# Side-chain edits to a minibinder against PtsN

The target is the bacterial PTS IIA-like nitrogen-regulatory protein PtsN.

Target sequence: MIKLTEQCIVLELESTDKEGLLGEMAGAAQKKNPALNSETILEVLLEREQLGSTGVGNGVAIPHGKLHGLEQCMVCFGRSTKGIGFEAKDNKPVHLVVMILSPINMAEEYLQTLARVSKLMNSESKRNKFLQAGNKKTIQQLFNLP

Starting binder: MNSSGKGRRGILTPEERAYLERFARLYTKNRNEVKEFIDDPSMNPGIVEILKEAFEEIKKELARILYDLS

Predicted complex (target, then binder):
């Protein structure tokens, strides 16, 4: 099961729009894995957004995409207490962001990762705990719990 | 992988067989898991859409494998 690490947590997103939000998330992924290119990650994420917003509602976005050169799925988490306009399906700001990056030919691992993220983000109780977390360690522990 | 670069010759290599068996098992597991989410009226519809998208990628990958083996 893919685990969230502190390097892939943006405790408070500074951005005010969709592209900035995705850029911050791409930067966190590159910091965790310096072999990745954050500009390439951003392009992949924006390309997916053009098919329809990954802002799923209830303050959540699940940006995702496939990358060459990635050996296993990667997850990053971001939070914006104030909220960021993301063209979400319910027309509300996004506060919780879980980005998923997948290798080209690992659809099974991607689906399993997405299913876990979906269960966490579909829970109002869990969303509230992520919103109230005081530090990255707490977010990491909340995400990595079974 | 067939060394001739053409489709399957009617015999699966051990590696191809293992991959197909694993994929078939995971397809069944993932289908059941996706159906459980889709049928849950409390599930966020946006999340359901992304789950369906991910599951279609598994189906495409399986179809590609079966085509290459044919």
């Amino acid at each position: 099961m893919i685990k969230l690490t502190e390097q892939c947590i943006v405790l408070e997103l500074e951005s005010t729009d969709k592209e900035g939000l995705l850029g911050e998330m791409a930067g966190a992924a590159q910091k965790k894995n310096p072999a990745l290119n954050s500009e390439t990650i951003l392009e992949v994420l924006l390309e997916r957004e053009q098919l329809g917003s990954t802002g799923v509602g209830n303050g959540v976005a699940i940006p995702h995409g496939k990358l060459h050169g990635l050996e296993q799925c990667m997850v990053c988490f971001g939070r914006s207490t104030k909220g960021i306009g993301f063209e979400a399906k319910d027309n509300k700001p996004v506060h919780l962001v879980v980005m998923i990056l997948s290798p080209i030919n690992m659809a099974e691992e991607y689906l399993q990762t997405l299913a876990r993220v979906s269960k966490l983000m579909n829970s109002e109780s869990k969303r509230n705990k992520f919103l109230q977390a005081g530090n990255k360690k707490t977010i990491q522990q909340l995400f990595n719990l079974p | 992988m067939n060394s001739s670069g053409k489709g399957r010759r009617g015999i699966l290599t051990p590696e191809e067989r293992a991959y197909l068996e694993r994929f078939a098992r995971l397809y069944t597991k993932n289908r059941n898991e996706v159906k459980e989410f889709i049928d849950d009226p409390s599930m966020n519809p946006g999340i359901v859409e992304i789950l369906k998208e991910a599951f279609e990628e598994i189906k495409k990958e399986l179809a590609r494998i079966l085509y290459d083996l044919s």

All structures and binding outcomes here are computed predictions, and none comes from an assay.

## E61I

Compared with the parent sequence (the best design so far, initially the starting binder), E61I produces equivalent predicted binding, so it is not kept. E61, on binder helix 2, rests against target A107. Isoleucine only grazes that residue, and binder A54 loses contact with target L111, so the added hydrophobicity buys no extra packing.

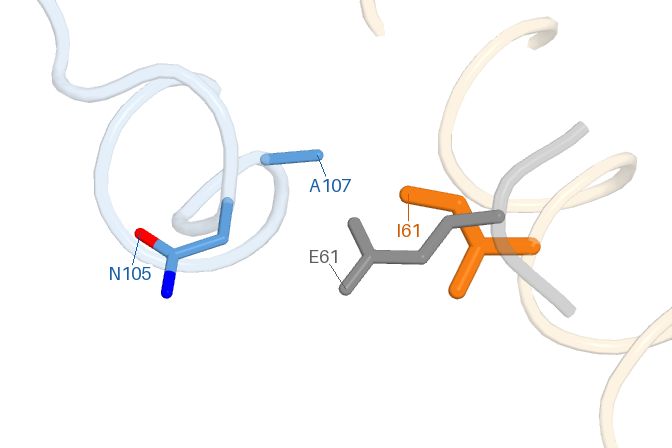
E61I near target N105 and A107, with the old side chain gray, the new one orange and target residues blue. Each close-up shows one of several predicted models, with close polar atoms joined by dashes; a bond that most other predictions lack is treated as absent in the text.

## F23R

After F23R, the binder shows a predicted gain in affinity, and this candidate becomes the parent sequence. Neither side chain at this helix 1 position holds a steady target contact, and binder E57 and I58 lose some packing. The contacts don't explain the gain.

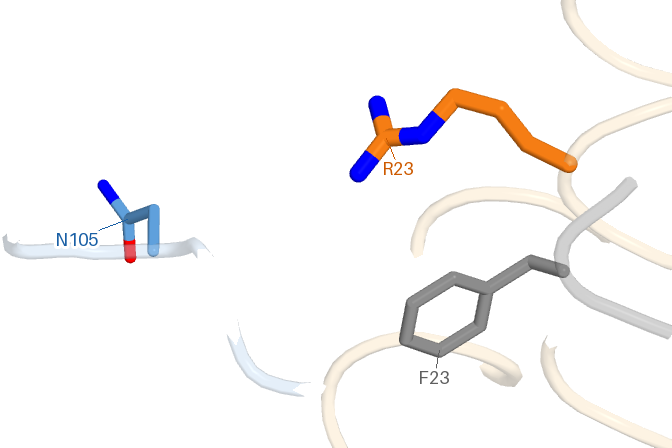
F23R beside target N105.

## E57D

With E57D, the modelled interface is likely as good as that of the parent sequence, which stays unchanged. Both acids form a salt bridge from helix 2 to target K66, so the shorter one still reaches. Binder N30 and I58 pick up contacts with target Q112 and A107, respectively, without a net benefit.

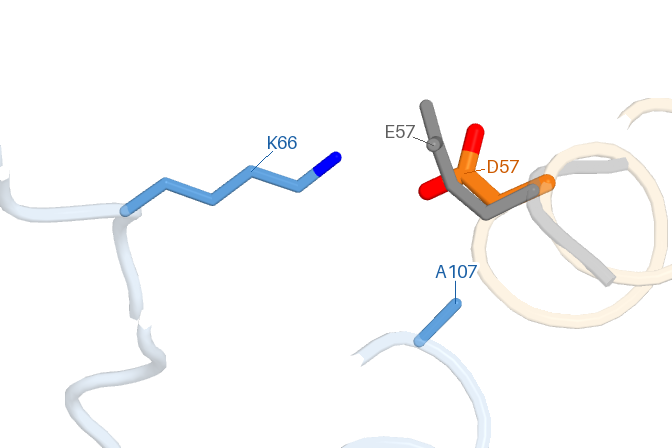
E57D with target K66 and A107.

## R31L

R31L is expected to improve binding and is carried forward. Neither residue steadily touches the target from this helix 1 site. However, binder N30 gains a hydrogen bond to target E108 and contact with Q112, while binder I50 meets target T54. The effect may be indirect, through how the helices sit.

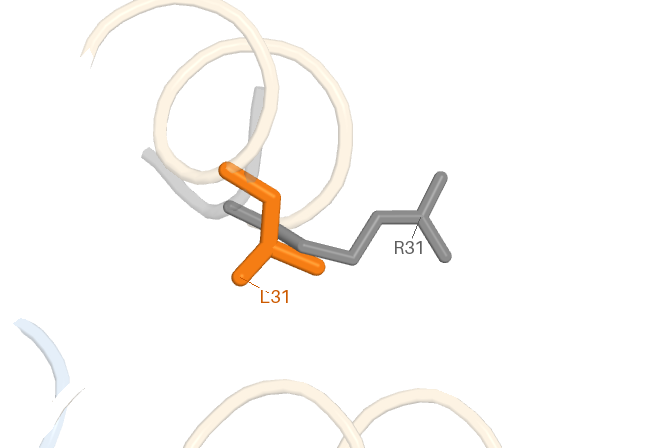
R31L, with no target residue close enough to draw.

## Y27K

Y27K seems to leave predicted affinity intact, so tyrosine stays. Y27, on helix 1, lies against target E108. Lysine preserves that contact and adds a salt bridge, but the attraction may only repay the cost of taking water away from both charges.

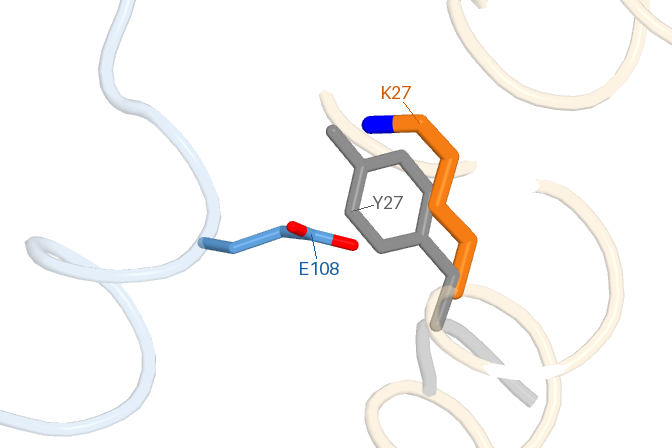
Y27K next to target E108.

## I58W

Relative to the parent sequence, I58W produces looser predicted binding and is dropped. Both side chains on helix 2 contact target A107, E108 and L111, but with tryptophan, binder L51 loses target S118. The bulky ring finds no new partner and may prop the helix away from the surface.

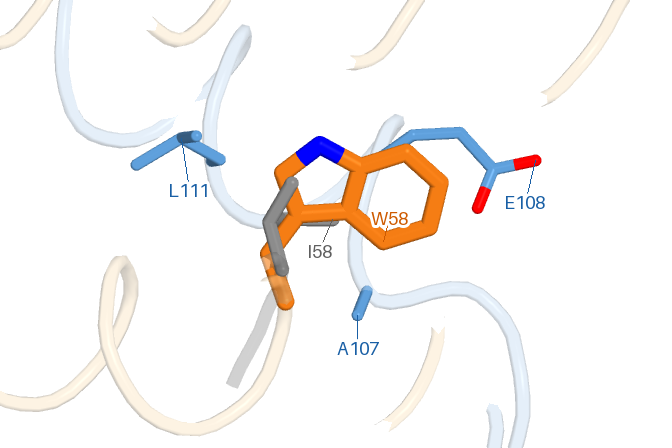
I58W against target A107, E108 and L111.

## N44T and A54Y

After N44T and A54Y, the binder shows a computed loss in affinity, and neither edit is kept. In the binder's loop, N44 touches target V56 and hydrogen bonds to its backbone. Threonine trades these contacts for hydrogen bonds to target N58 and N122, retaining the backbone bond to N122.

On helix 2, A54 sits against target Y110 and L111. Tyrosine also reaches M106, L114 and the backbone of A107, while binder N30 and L51 lose contacts. Crowding is plausible, but this candidate cannot separate the two edits.

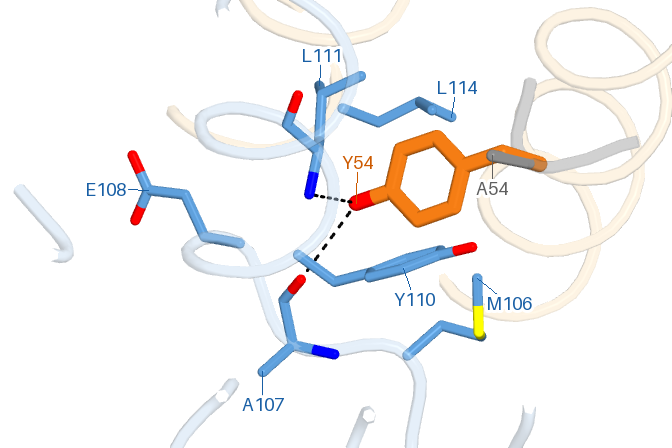
A54Y among target M106, A107, Y110, L111 and L114.

## E57I

The modelled interface for E57I is likely on a par with that of the parent sequence, so glutamate remains. Isoleucine gives up the salt bridge to target K66 and only brushes A107, which glutamate packs against. That charge pair appears to contribute little overall.

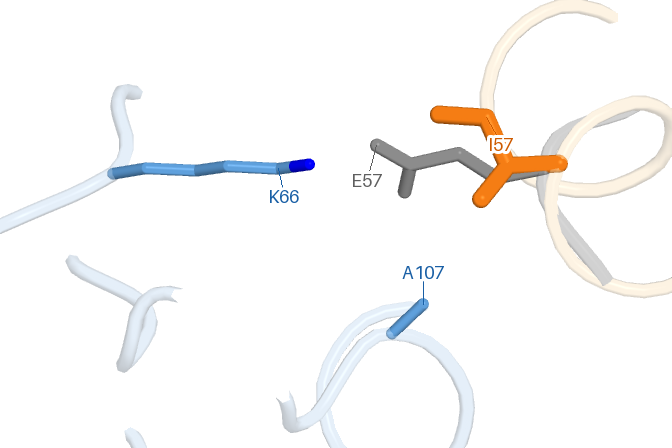
E57I near target K66 and A107.

## E33I

E33I is expected to leave binding as is and is not adopted. Neither residue at this helix 1 position has a steady partner on the target. Binder A54 and I58 lose contact with target L111 and E108, respectively, at no evident cost.

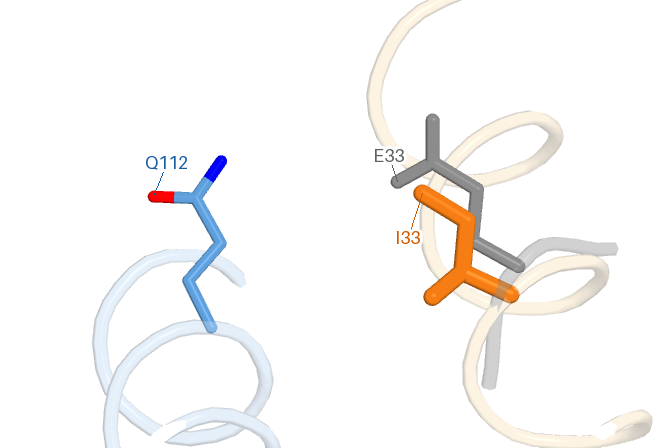
E33I near target Q112.

## A54H

A54H seems to diminish predicted affinity, so alanine stays. Histidine keeps the contact with target Y110, exchanges L111 for L114 and hydrogen bonds to H64. Meanwhile, binder E53 loses its own bond to H64, and binder I50 loses target T54. Together with the tyrosine candidate, this suggests that a ring at position 54 makes contacts at its neighbors' expense.

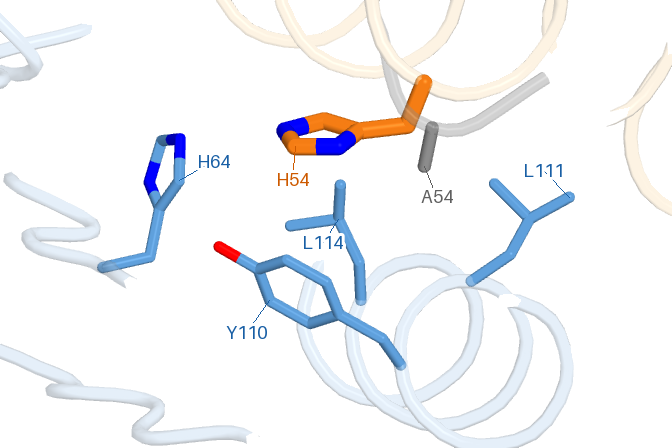
A54H among target H64, Y110, L111 and L114.

## Y27I and F37L

Together, Y27I and F37L produce tighter predicted binding than the parent sequence, and both are carried forward. On helix 1, I27 adds target A107 to the existing E108 contact, and L37 adds target K119 to A115.

Binder R23 now forms a salt bridge with target E108. Binder N30 shifts its hydrogen bond to the E108 backbone and its packing from Q112 to L111, which binder A54 stops touching. Smaller aliphatic side chains may seat the helix better than rings do, though neither edit can be credited alone.

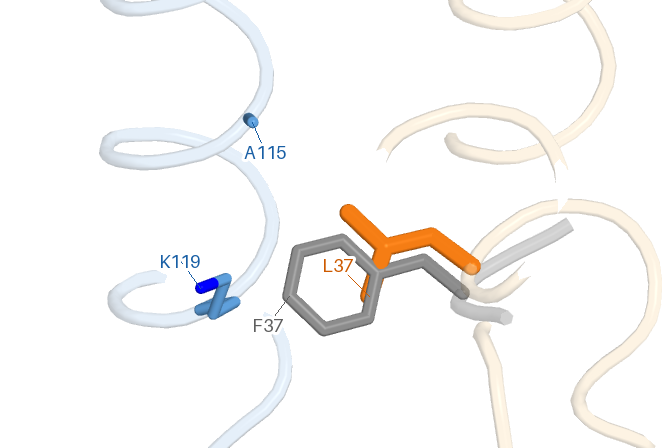
F37L beside target A115 and K119.

## I58G

After I58G, the binder shows a predicted gain in affinity, making this the new parent sequence. Isoleucine rests on target A107, Y110 and L111, whereas glycine only skims A107 and L111. In exchange, binder E61 gains contact with target N105 and a hydrogen bond to the M106 backbone, and binder N30 regains target Q112.

Glycine usually destabilizes a helix, but removing bulk here may let this end of helix 2 approach the target. That reading also fits the loss with tryptophan.

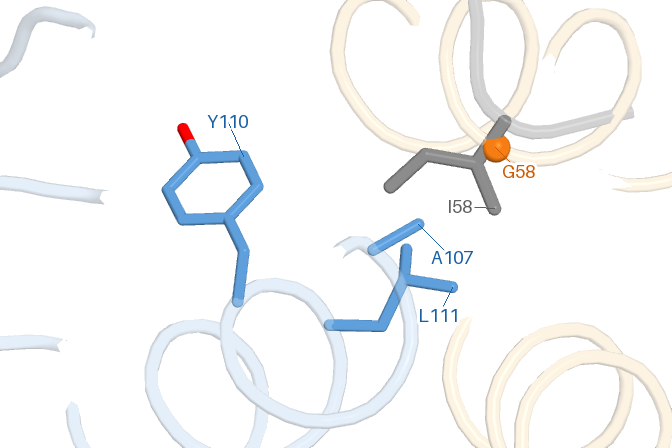
I58G facing target A107, Y110 and L111.

## E33I and E57W

With E33I and E57W, the computed interface likely matches that of the parent sequence, and neither is kept. By now, binder E33 contacts target A115 and pairs with K119; isoleucine retains only a glancing touch on A115. W57 replaces the salt bridge to target K66 with packing against K66, A107 and Y110, while binder I27 and E61 lose contacts. Gains and losses may cancel.

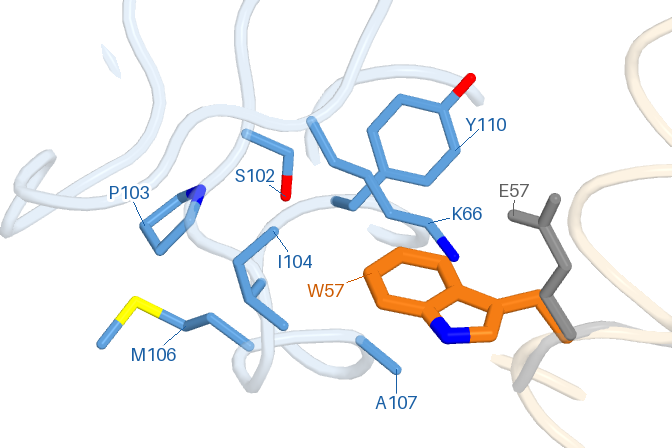
E57W with nearby target residues, including K66, A107 and Y110.

## S42Q

S42Q is expected to leave binding unchanged, so serine stays. This binder loop position hydrogen bonds to target N122 through its backbone both before and after, which probably explains why swapping the side chain matters little.

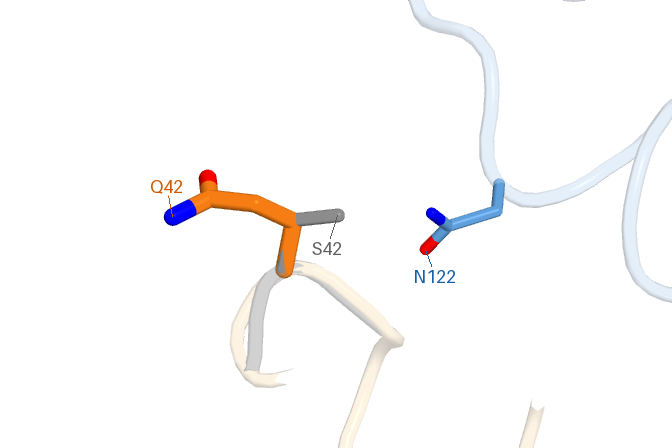
S42Q next to target N122.

## L51I

L51I seems to preserve predicted affinity and is not taken forward. Both isomers on helix 2 nestle against target L114 and S118. Binder N30 and E33 lose some packing, but the site apparently accepts either branching pattern.

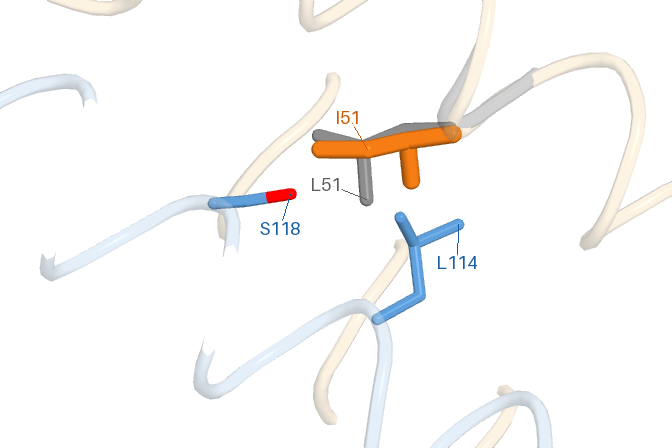
L51I against target L114 and S118.

## R64E

Against the parent sequence, R64E produces about the same predicted binding, so arginine remains. R64 hydrogen bonds from helix 2 to target N105, while glutamate has no lasting contact. That bond looks dispensable.

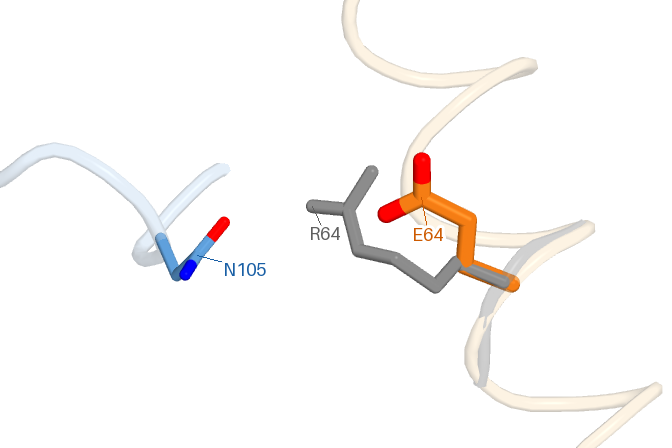
R64E near target N105.

## E61Q

After E61Q, computed affinity is level with that of the parent sequence, which is retained. Glutamine removes a negative charge close to target E108 and keeps the contacts with N105 and A107, but loses the hydrogen bond to the M106 backbone. Binder E57 also gains packing on target K66. Reduced repulsion may offset the lost bond.

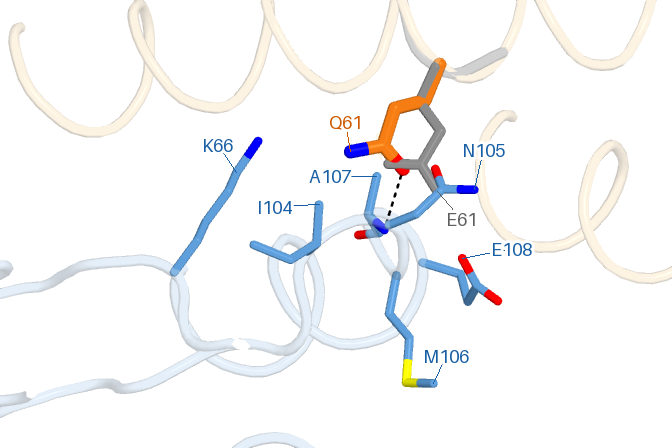
E61Q with nearby target residues, including N105, M106, A107 and E108.

## E33Y and G46Y

The modelled interface for E33Y with G46Y is likely equal to that of the parent sequence, so neither is adopted. Y33 stays on target A115 and replaces the K119 salt bridge with a hydrogen bond. On helix 2, Y46 lies against target V56 and K89, which glycine hardly reaches, but binder E49 loses its salt bridge to K89. This looks like an even trade.

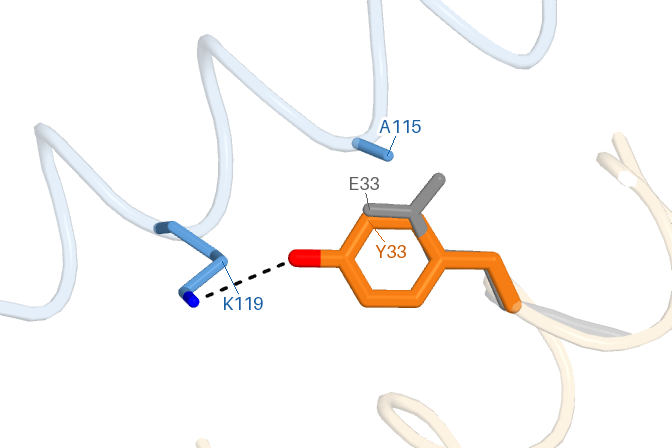
E33Y beside target A115 and K119.

## What the predictions favor

The best design carries F23R, Y27I, R31L, F37L and I58G, and is predicted to bind far better than the start, with a confidently modelled interface.

Final sequence: MNSSGKGRRGILTPEERAYLERRARLITKNLNEVKELIDDPSMNPGIVEILKEAFEEGKKELARILYDLS

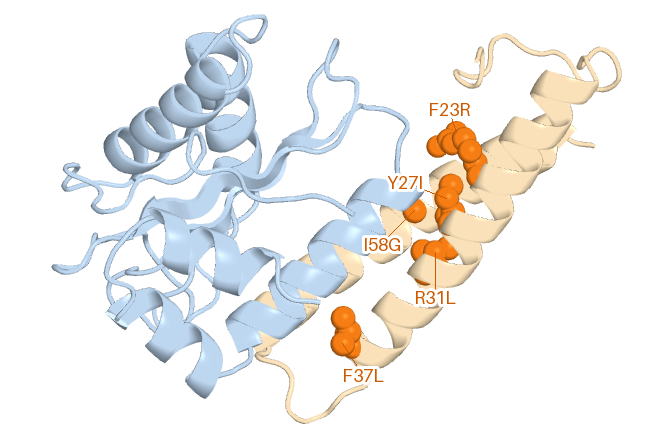
The final complex, with the target pale blue, the binder pale orange and side chains that differ from the start as orange spheres.

On binder helix 1, the predictions favor aliphatic side chains at 27, 31 and 37, which in the final model meet target A107, L111 and A115, respectively. Binder R23 and N30 supply polar contacts to target E108.

On helix 2, hydrophobic I47, I50 and L51 cover the target surface around V56, L114 and S118. Binder N44 hydrogen bonds to target V56 and N122, and binder E53 engages target R48 and H64. Of these positions, only 51 is edited alone, so the case for the others rests on modelled contacts.

The predictions favor keeping binder positions 54 and 58 small, as alanine and glycine, and avoiding rings at both. Positions 33, 42, 57, 61 and 64 tolerate the edits tried. An extra salt bridge or a larger side chain is not enough to improve predicted binding, so judge each edit by what happens to its neighbors' contacts as well as its own.